Side-chain changes in a nanobody against a Longimonas histidine kinase

The target is a histidine kinase from Longimonas, possibly just one domain of it: MAHCTRRFFLTRPPPPMANYPDADALHRVLSEIIHDVNNPLSIIHGNAQFLIEVAKEEGDDSPVQEALRDIHDATNQLSKRLERLEDLRDELEGE

The starting binder is a nanobody, numbered sequentially along its chain: QVQLVESGGGLVQPGRSLRLSCAASGYISRILQMAWYRQAPGKQRELVASILLNGTTLYADSVKGRFTISRDNGKNTVYLQMNSLKPEDTAVYYCNVNSDSYWGQGTQVTVSS

Folding the sequences together gives this model.
Amino acid sequence: MAHCTRRFFLTRPPPPMANYPDADALHRVLSEIIHDVNNPLSIIHGNAQFLIEVAKEEGDDSPVQEALRDIHDATNQLSKRLERLEDLRDELEGE
Amino acid sequence: QVQLVESGGGLVQPGRSLRLSCAASGYISRILQMAWYRQAPGKQRELVASILLNGTTLYADSVKGRFTISRDNGKNTVYLQMNSLKPEDTAVYYCNVNSDSYWGQGTQVTVSS
């Protein structure tokens, strides 16, 4: 009995055919993820740009300025990647 | 396909007020920040104020306490209320979305006695 139960659990069942959410549920989850990522991304993006602007008078070569530009650029890269999630969400519109 | 249009500039005397508006045509789904910049003749463009998604505002020291940035969440419109204007506020004012991404064509503000 226990041995048969272990072998049953060790066999790989086929992928569940109905585990994918329906279109409405997926749209809702994607919208929540996009919203939840956009907010902290906005804070990082805006503060990095602000600090770059405040520090401009001291020149552009400081290690702090370089780090702030890297942070700002990373937020732009993340924003561009979110476009792909928005495109997927928009494909679910009306479903 | 976003177009930003500034308005509200003009010629005013020192100590007076102006209110700038910036309206976006089209839908903007990826706004991280909206901002006002300005550029005086012969000078580099500088940040004046910005507003973040959570409503946090950031101001240049030269305008703190005199200028107020705000936005209308229902219309993708950003405003700049400029009080106690000084001649050194004379510049072309530009609306901006997402730092380097979207810029308006600018509106002239001239403060002269």

The site is helical, formed mainly by target residues from Asn38 to Glu53 and from His72 to Glu86. The binder's CDR1 reaches both stretches, CDR2 lies along the first, and CDR3 meets the target's His72. From the binder's framework, Tyr37 hydrogen-bonds to the target's Gln49, and Leu47 rests against its Phe50 and Glu53. All structures and binding effects here are computational predictions, and none is a laboratory measurement. Each variant is compared with the running best, initially the starting design.

N98Y, in CDR3, is expected to give a much weaker binder. The binder's Asn98 only grazes the target's His45, and with tyrosine the complex cannot be modelled reliably. There may be too little room here for an aromatic ring.

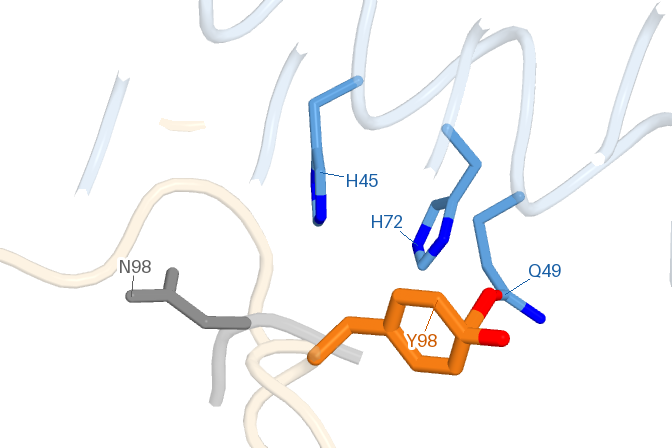
N98Y beside the target's His45, Gln49 and His72, with the old side chain gray, the new one orange and target residues blue. Dashes in these pictures mark polar contacts in a single prediction; a bond that most other predictions lack is treated as absent in the text.

With R30L in CDR1 and S99Y in CDR3, the prediction is a much weaker binder. The original Arg30 hydrogen-bonds to the target's Asn38 and Ser79, forms a salt bridge with Glu86 and lies against Leu82 and Glu83. The binder's Ser99 hydrogen-bonds to the target's His72. Leucine cannot make arginine's polar bonds, and tyrosine is far bulkier than serine. The variant has no dependable placement, and either change could be responsible.

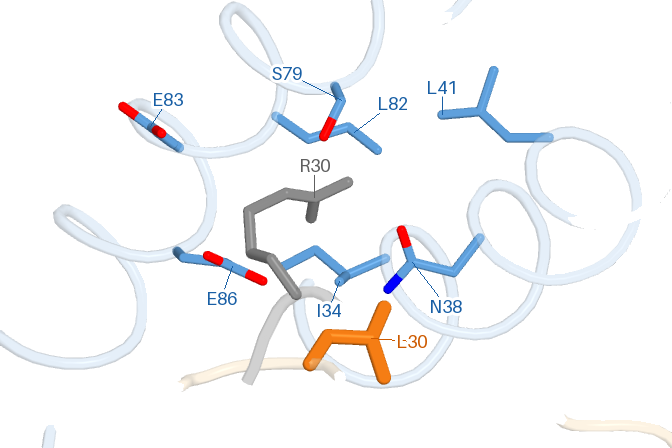
R30L, laid onto the earlier design's pose, near the target's Asn38, Ser79 and Glu86.

Q33W, in CDR1, is expected to make a weaker binder. The binder's Gln33 rests against the target's His45, while tryptophan also covers Gly46 and Gln49. Elsewhere, the binder's Arg30, Tyr37 and Leu53 gain contacts with the target's Asn38, Glu53 and Asn39, respectively. These gains do not explain the decline, though losing a polar side chain may matter.

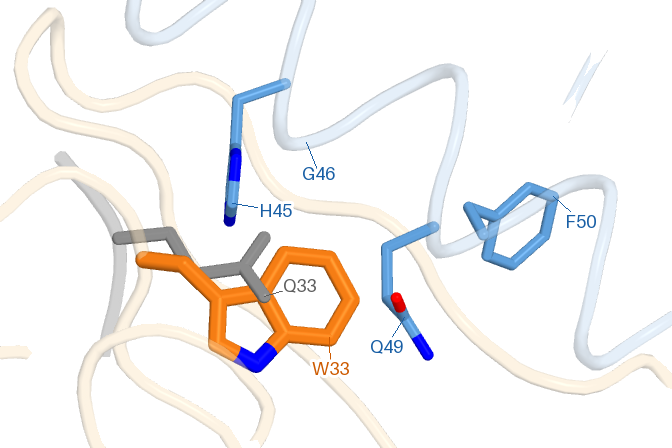
Q33W with the target's His45, Gly46, Gln49 and Phe50.

L32I, also in CDR1, yields what is expected to be a much weaker binder. The binder's Leu32 nestles against the target's Leu41, Ser42 and His45, and its backbone hydrogen-bonds to Ser42. Isoleucine leaves the binding position uncertain. It is the same size but branches nearer the backbone, which suggests that shape matters here.

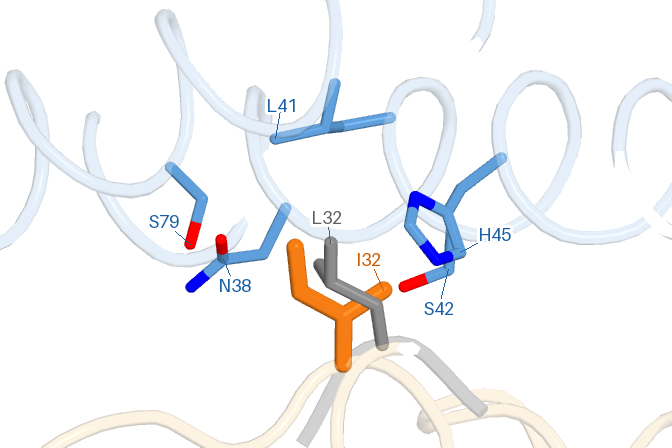
L32I with the target's Leu41, Ser42 and His45.

The variant combining R30N and Q33N is expected to bind about as well as the running best, which stays in place. Asn30 gives up arginine's hydrogen bonds and salt bridge, retaining only contact with the target's Glu83. Asn33, however, forms hydrogen bonds to the target's Ser42 and His45. The binder's Leu32 gains contact with the target's Asn38 but loses its backbone bond to Ser42, and the binder's Asn54 leaves the target's Ile43. New bonds at position 33 may offset the losses at 30, but neither change is tested alone.

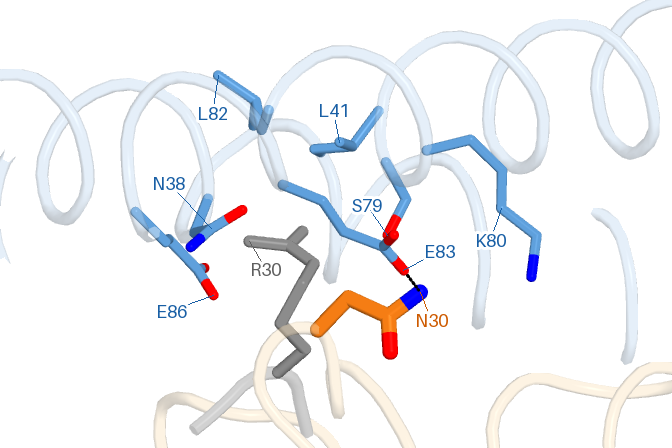
R30N with the target's Asn38, Ser79, Glu83 and Glu86.

For L32F, a much weaker binder is expected. Leucine's fit against the target's Leu41, Ser42 and His45 gives way to a complex with no trustworthy arrangement. Phenylalanine is hydrophobic too, but its rigid ring is probably too broad for this spot.

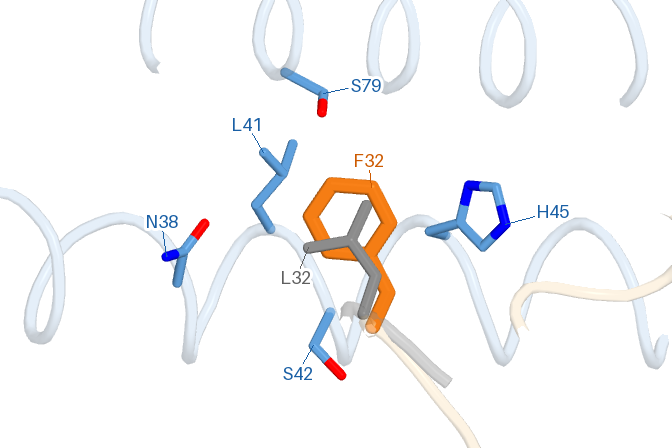
L32F with the target's Leu41, Ser42 and His45.

Q33L is likewise expected to be a much weaker binder. Glutamine sits against the target's His45, whereas the leucine variant cannot be placed with confidence. The two side chains are similar in size, so the missing amide or the added branching may be at fault.

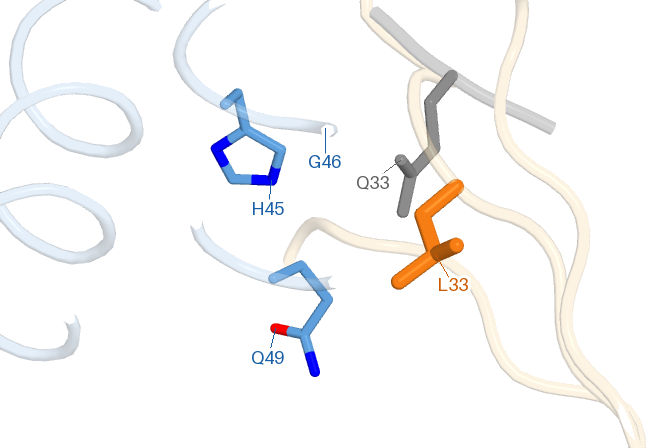
Q33L with the target's His45, Gly46 and Gln49.

Making L32M gives a predicted weaker binder. Methionine preserves leucine's contacts, including the backbone bond, and extends to the target's Ser79. The binder's Arg30 and Leu52 also settle against the target's Asn38 and Gly46, respectively. The contacts do not account for the result. A flexible chain may fit where isoleucine and phenylalanine struggle, yet cost more to hold still than leucine.

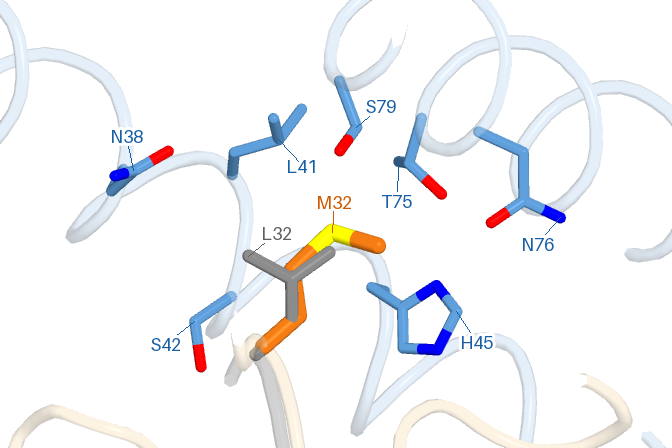
L32M with the target's Leu41, Ser42, His45 and Ser79.

Together, I31R in CDR1 and L58I in CDR2 are expected to produce a much weaker binder. The binder's Ile31 has no consistent contact with the target, while its Leu58 leans on the target's Phe50. No reliable complex emerges for the variant. The new charge could disturb CDR1, or the altered branching could spoil the fit to the ring, and the pair does not separate these possibilities.

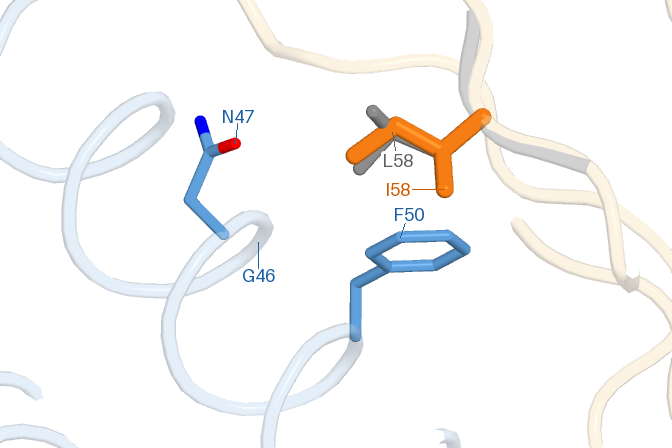
L58I, laid onto the earlier design's pose, near the target's Gly46, Asn47 and Phe50.

L52T, in CDR2, is expected to be a much weaker binder. The binder's Leu52 only brushes the target's Ser42, Ile43, Gly46 and Asn47, yet threonine leaves the docking unresolved. Leucine may provide hydrophobic cover or support the loop in a way that a shorter, more polar residue cannot.

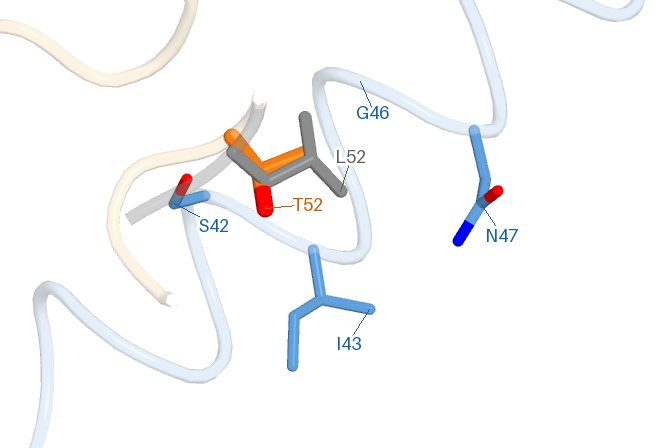
L52T with the target's Ser42, Ile43, Gly46 and Asn47.

Pairing L58I with Y59H in CDR2 leads to an expected weaker binder. Ile58 still leans on the target's Phe50, and His59 skims that ring just as Tyr59 does, so the contacts offer no explanation. Isoleucine at 58 is evidently compatible with a modelled complex, which hints that I31R contributes to the larger loss in the earlier pair.

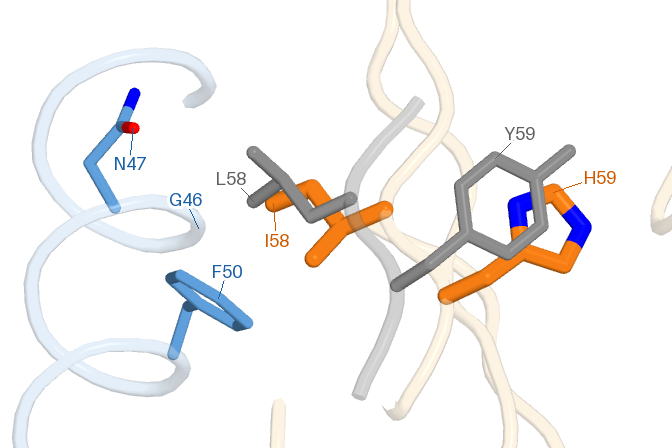
L58I and Y59H with the target's Gly46, Asn47 and Phe50.

With Q33S, the design is expected to be a weaker binder. Serine hardly reaches the target's His45, against which glutamine rests. The binder's Arg30 trades its hydrogen bond to the target's Asn38 for simple contact, and the binder's Leu52 meets the target's Gly46. Serine is polar but appears too short to do glutamine's job.

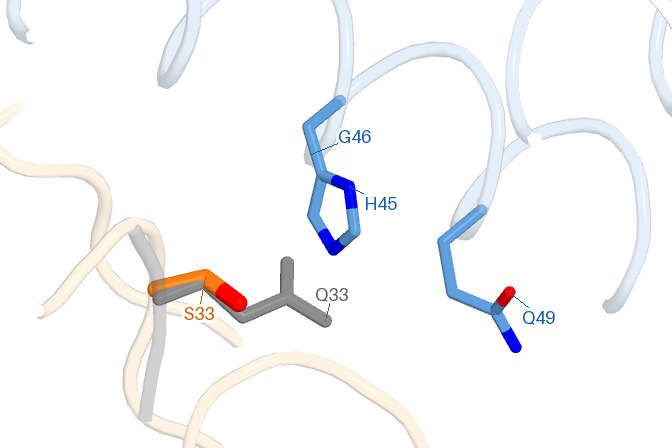
Q33S with the target's His45, Gly46 and Gln49.

A much weaker binder is the prediction for S99R. Serine's small hydroxyl bonds to the target's His72, while the arginine variant has no well-defined position on the target. A long, charged side chain may not fit here, in keeping with a possible size problem for the earlier tyrosine.

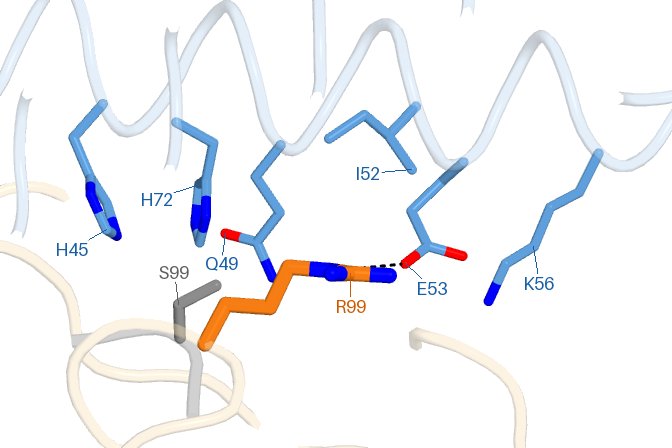
S99R with the target's His45, Gln49, Glu53 and His72.

The variant with M34E, in CDR1, and N54D, in CDR2, is expected to be a stronger binder and becomes the running best. Neither methionine nor glutamate at 34 makes lasting contact with the target, and Asp54 lies against the target's Ile43 just as Asn54 does. The contacts leave the gain unexplained. Added negative charge or a shift in loop shape could be involved, but neither change can be credited alone.

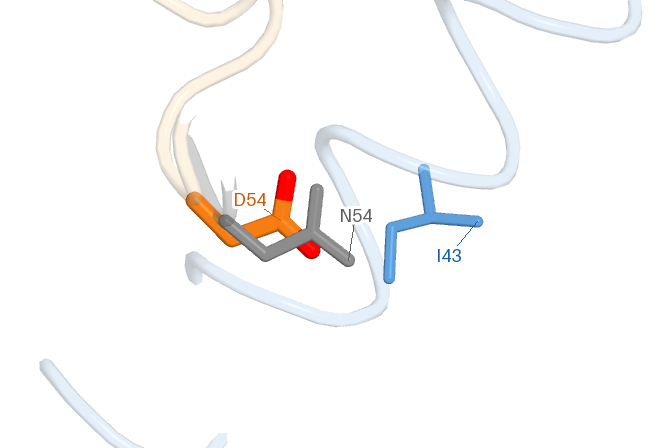
N54D beside the target's Ile43.

Added to this new running best, Q33W is expected to give a weaker binder. Tryptophan leaves glutamine's partner, the target's His45, for Gly46, Gln49 and Phe50. The binder's Tyr37 switches its hydrogen bond from the target's Gln49 to Glu53, and the binder's Ser99 loses a contact with Gln49 that it has in the running best. The large ring seems to displace existing interactions here, and it is disfavored in both backgrounds.

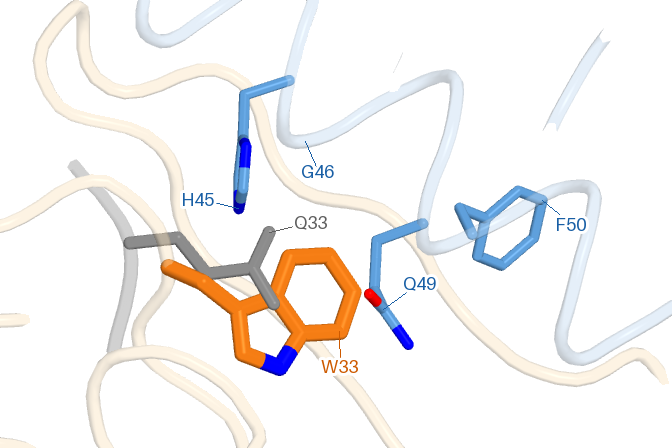
Q33W in the updated design, with the target's His45, Gly46, Gln49 and Phe50.

L53A, in CDR2, is expected to be a stronger binder and is carried forward with M34E and N54D. Leucine presses against the target's Asn38 and Ser42, whereas alanine keeps only the backbone hydrogen bond to Ser42. The binder's Arg30 now lies against the target's Asn38, and the backbone of the binder's Ile31 hydrogen-bonds to that same residue. Contacts from the binder's Arg30 and Ser99 to the target's Glu83 and Gln49, respectively, are lost. Removing hydrophobic bulk from this polar patch plausibly lets CDR1 approach Asn38 more closely.

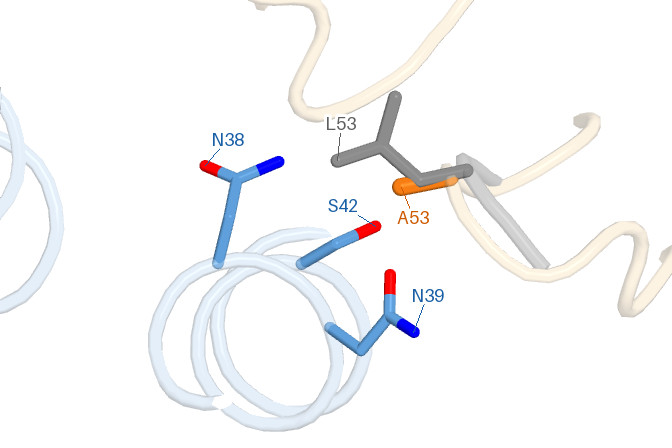
L53A with the target's Asn38, Asn39 and Ser42.

Combining L32R and L52E is expected to make a much weaker binder. In the running best, Leu32 fits against the target's Leu41, Ser42 and His45, and Leu52 now rests on the target's Ile43. The variant cannot be docked convincingly. Both changes put charge against partly hydrophobic surface, where shedding water would be costly, and either could be enough.

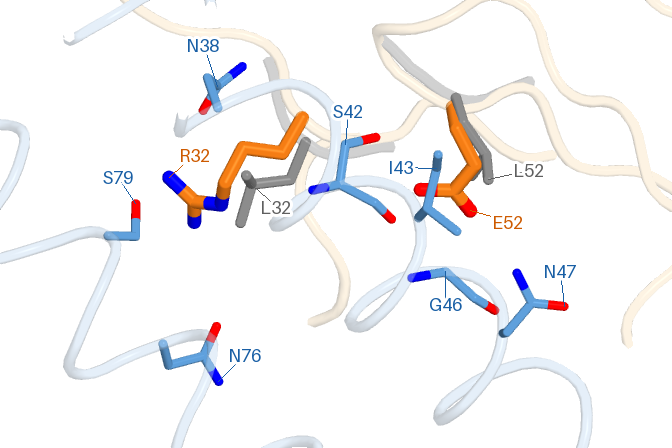
L32R and L52E, laid onto the earlier design's pose, near the target's Asn38, Ser42, Ile43 and Gly46.

On its own, L52R is expected to be a much weaker binder. Leucine's contact with the target's Ile43 is replaced by an uncertain complex. Taken with the threonine and glutamate variants, this suggests that position 52 needs a hydrophobic side chain.

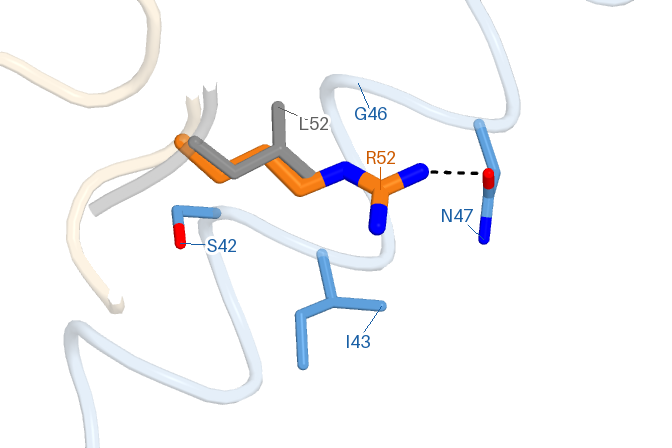
L52R with the target's Ser42, Ile43, Gly46 and Asn47.

The overall best carries M34E, L53A and N54D. It is expected to be a much stronger binder than the starting design, although its modelled interface is only moderately certain.

Its sequence is: QVQLVESGGGLVQPGRSLRLSCAASGYISRILQEAWYRQAPGKQRELVASILADGTTLYADSVKGRFTISRDNGKNTVYLQMNSLKPEDTAVYYCNVNSDSYWGQGTQVTVSS

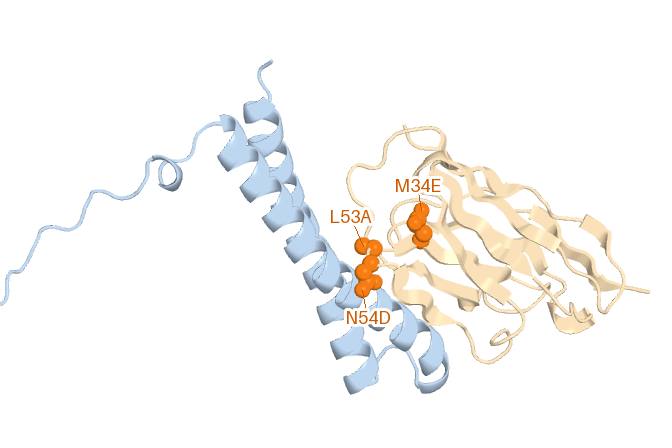
The whole final complex, with the target pale blue, the binder pale orange and the side chains that differ from the start as orange spheres.

The predictions favor a binder that fits closely along the target's helix from Asn38 to Glu53. Leucine is preferred at binder position 32, against the target's Leu41, Ser42 and His45, and at 52, against its Ile43. The binder's Leu47 and Leu58 cover the target's Phe50, and its Tyr37 bonds to the target's Gln49. Alanine suits position 53, where a small side chain goes with backbone hydrogen bonds from binder residues 31, 32 and 53 to the target's Asn38 and Ser42. Glu34 and Asp54 are favored as a pair.

The polar positions appear to need the right reach. The binder's Gln33 suits the target's His45, and its small Ser99 bonds to the target's His45 and His72 in the final model. The binder's Arg30 links the target's Asn38, Ser79 and Glu86, though asparagines at both 30 and 33 are predicted to do about as well. The predictions argue against bulk at 98 and 99, polar or charged residues at 52, reshaping Leu32, and tryptophan, leucine or serine at 33. On this target, touching more surface does not by itself bring stronger predicted binding.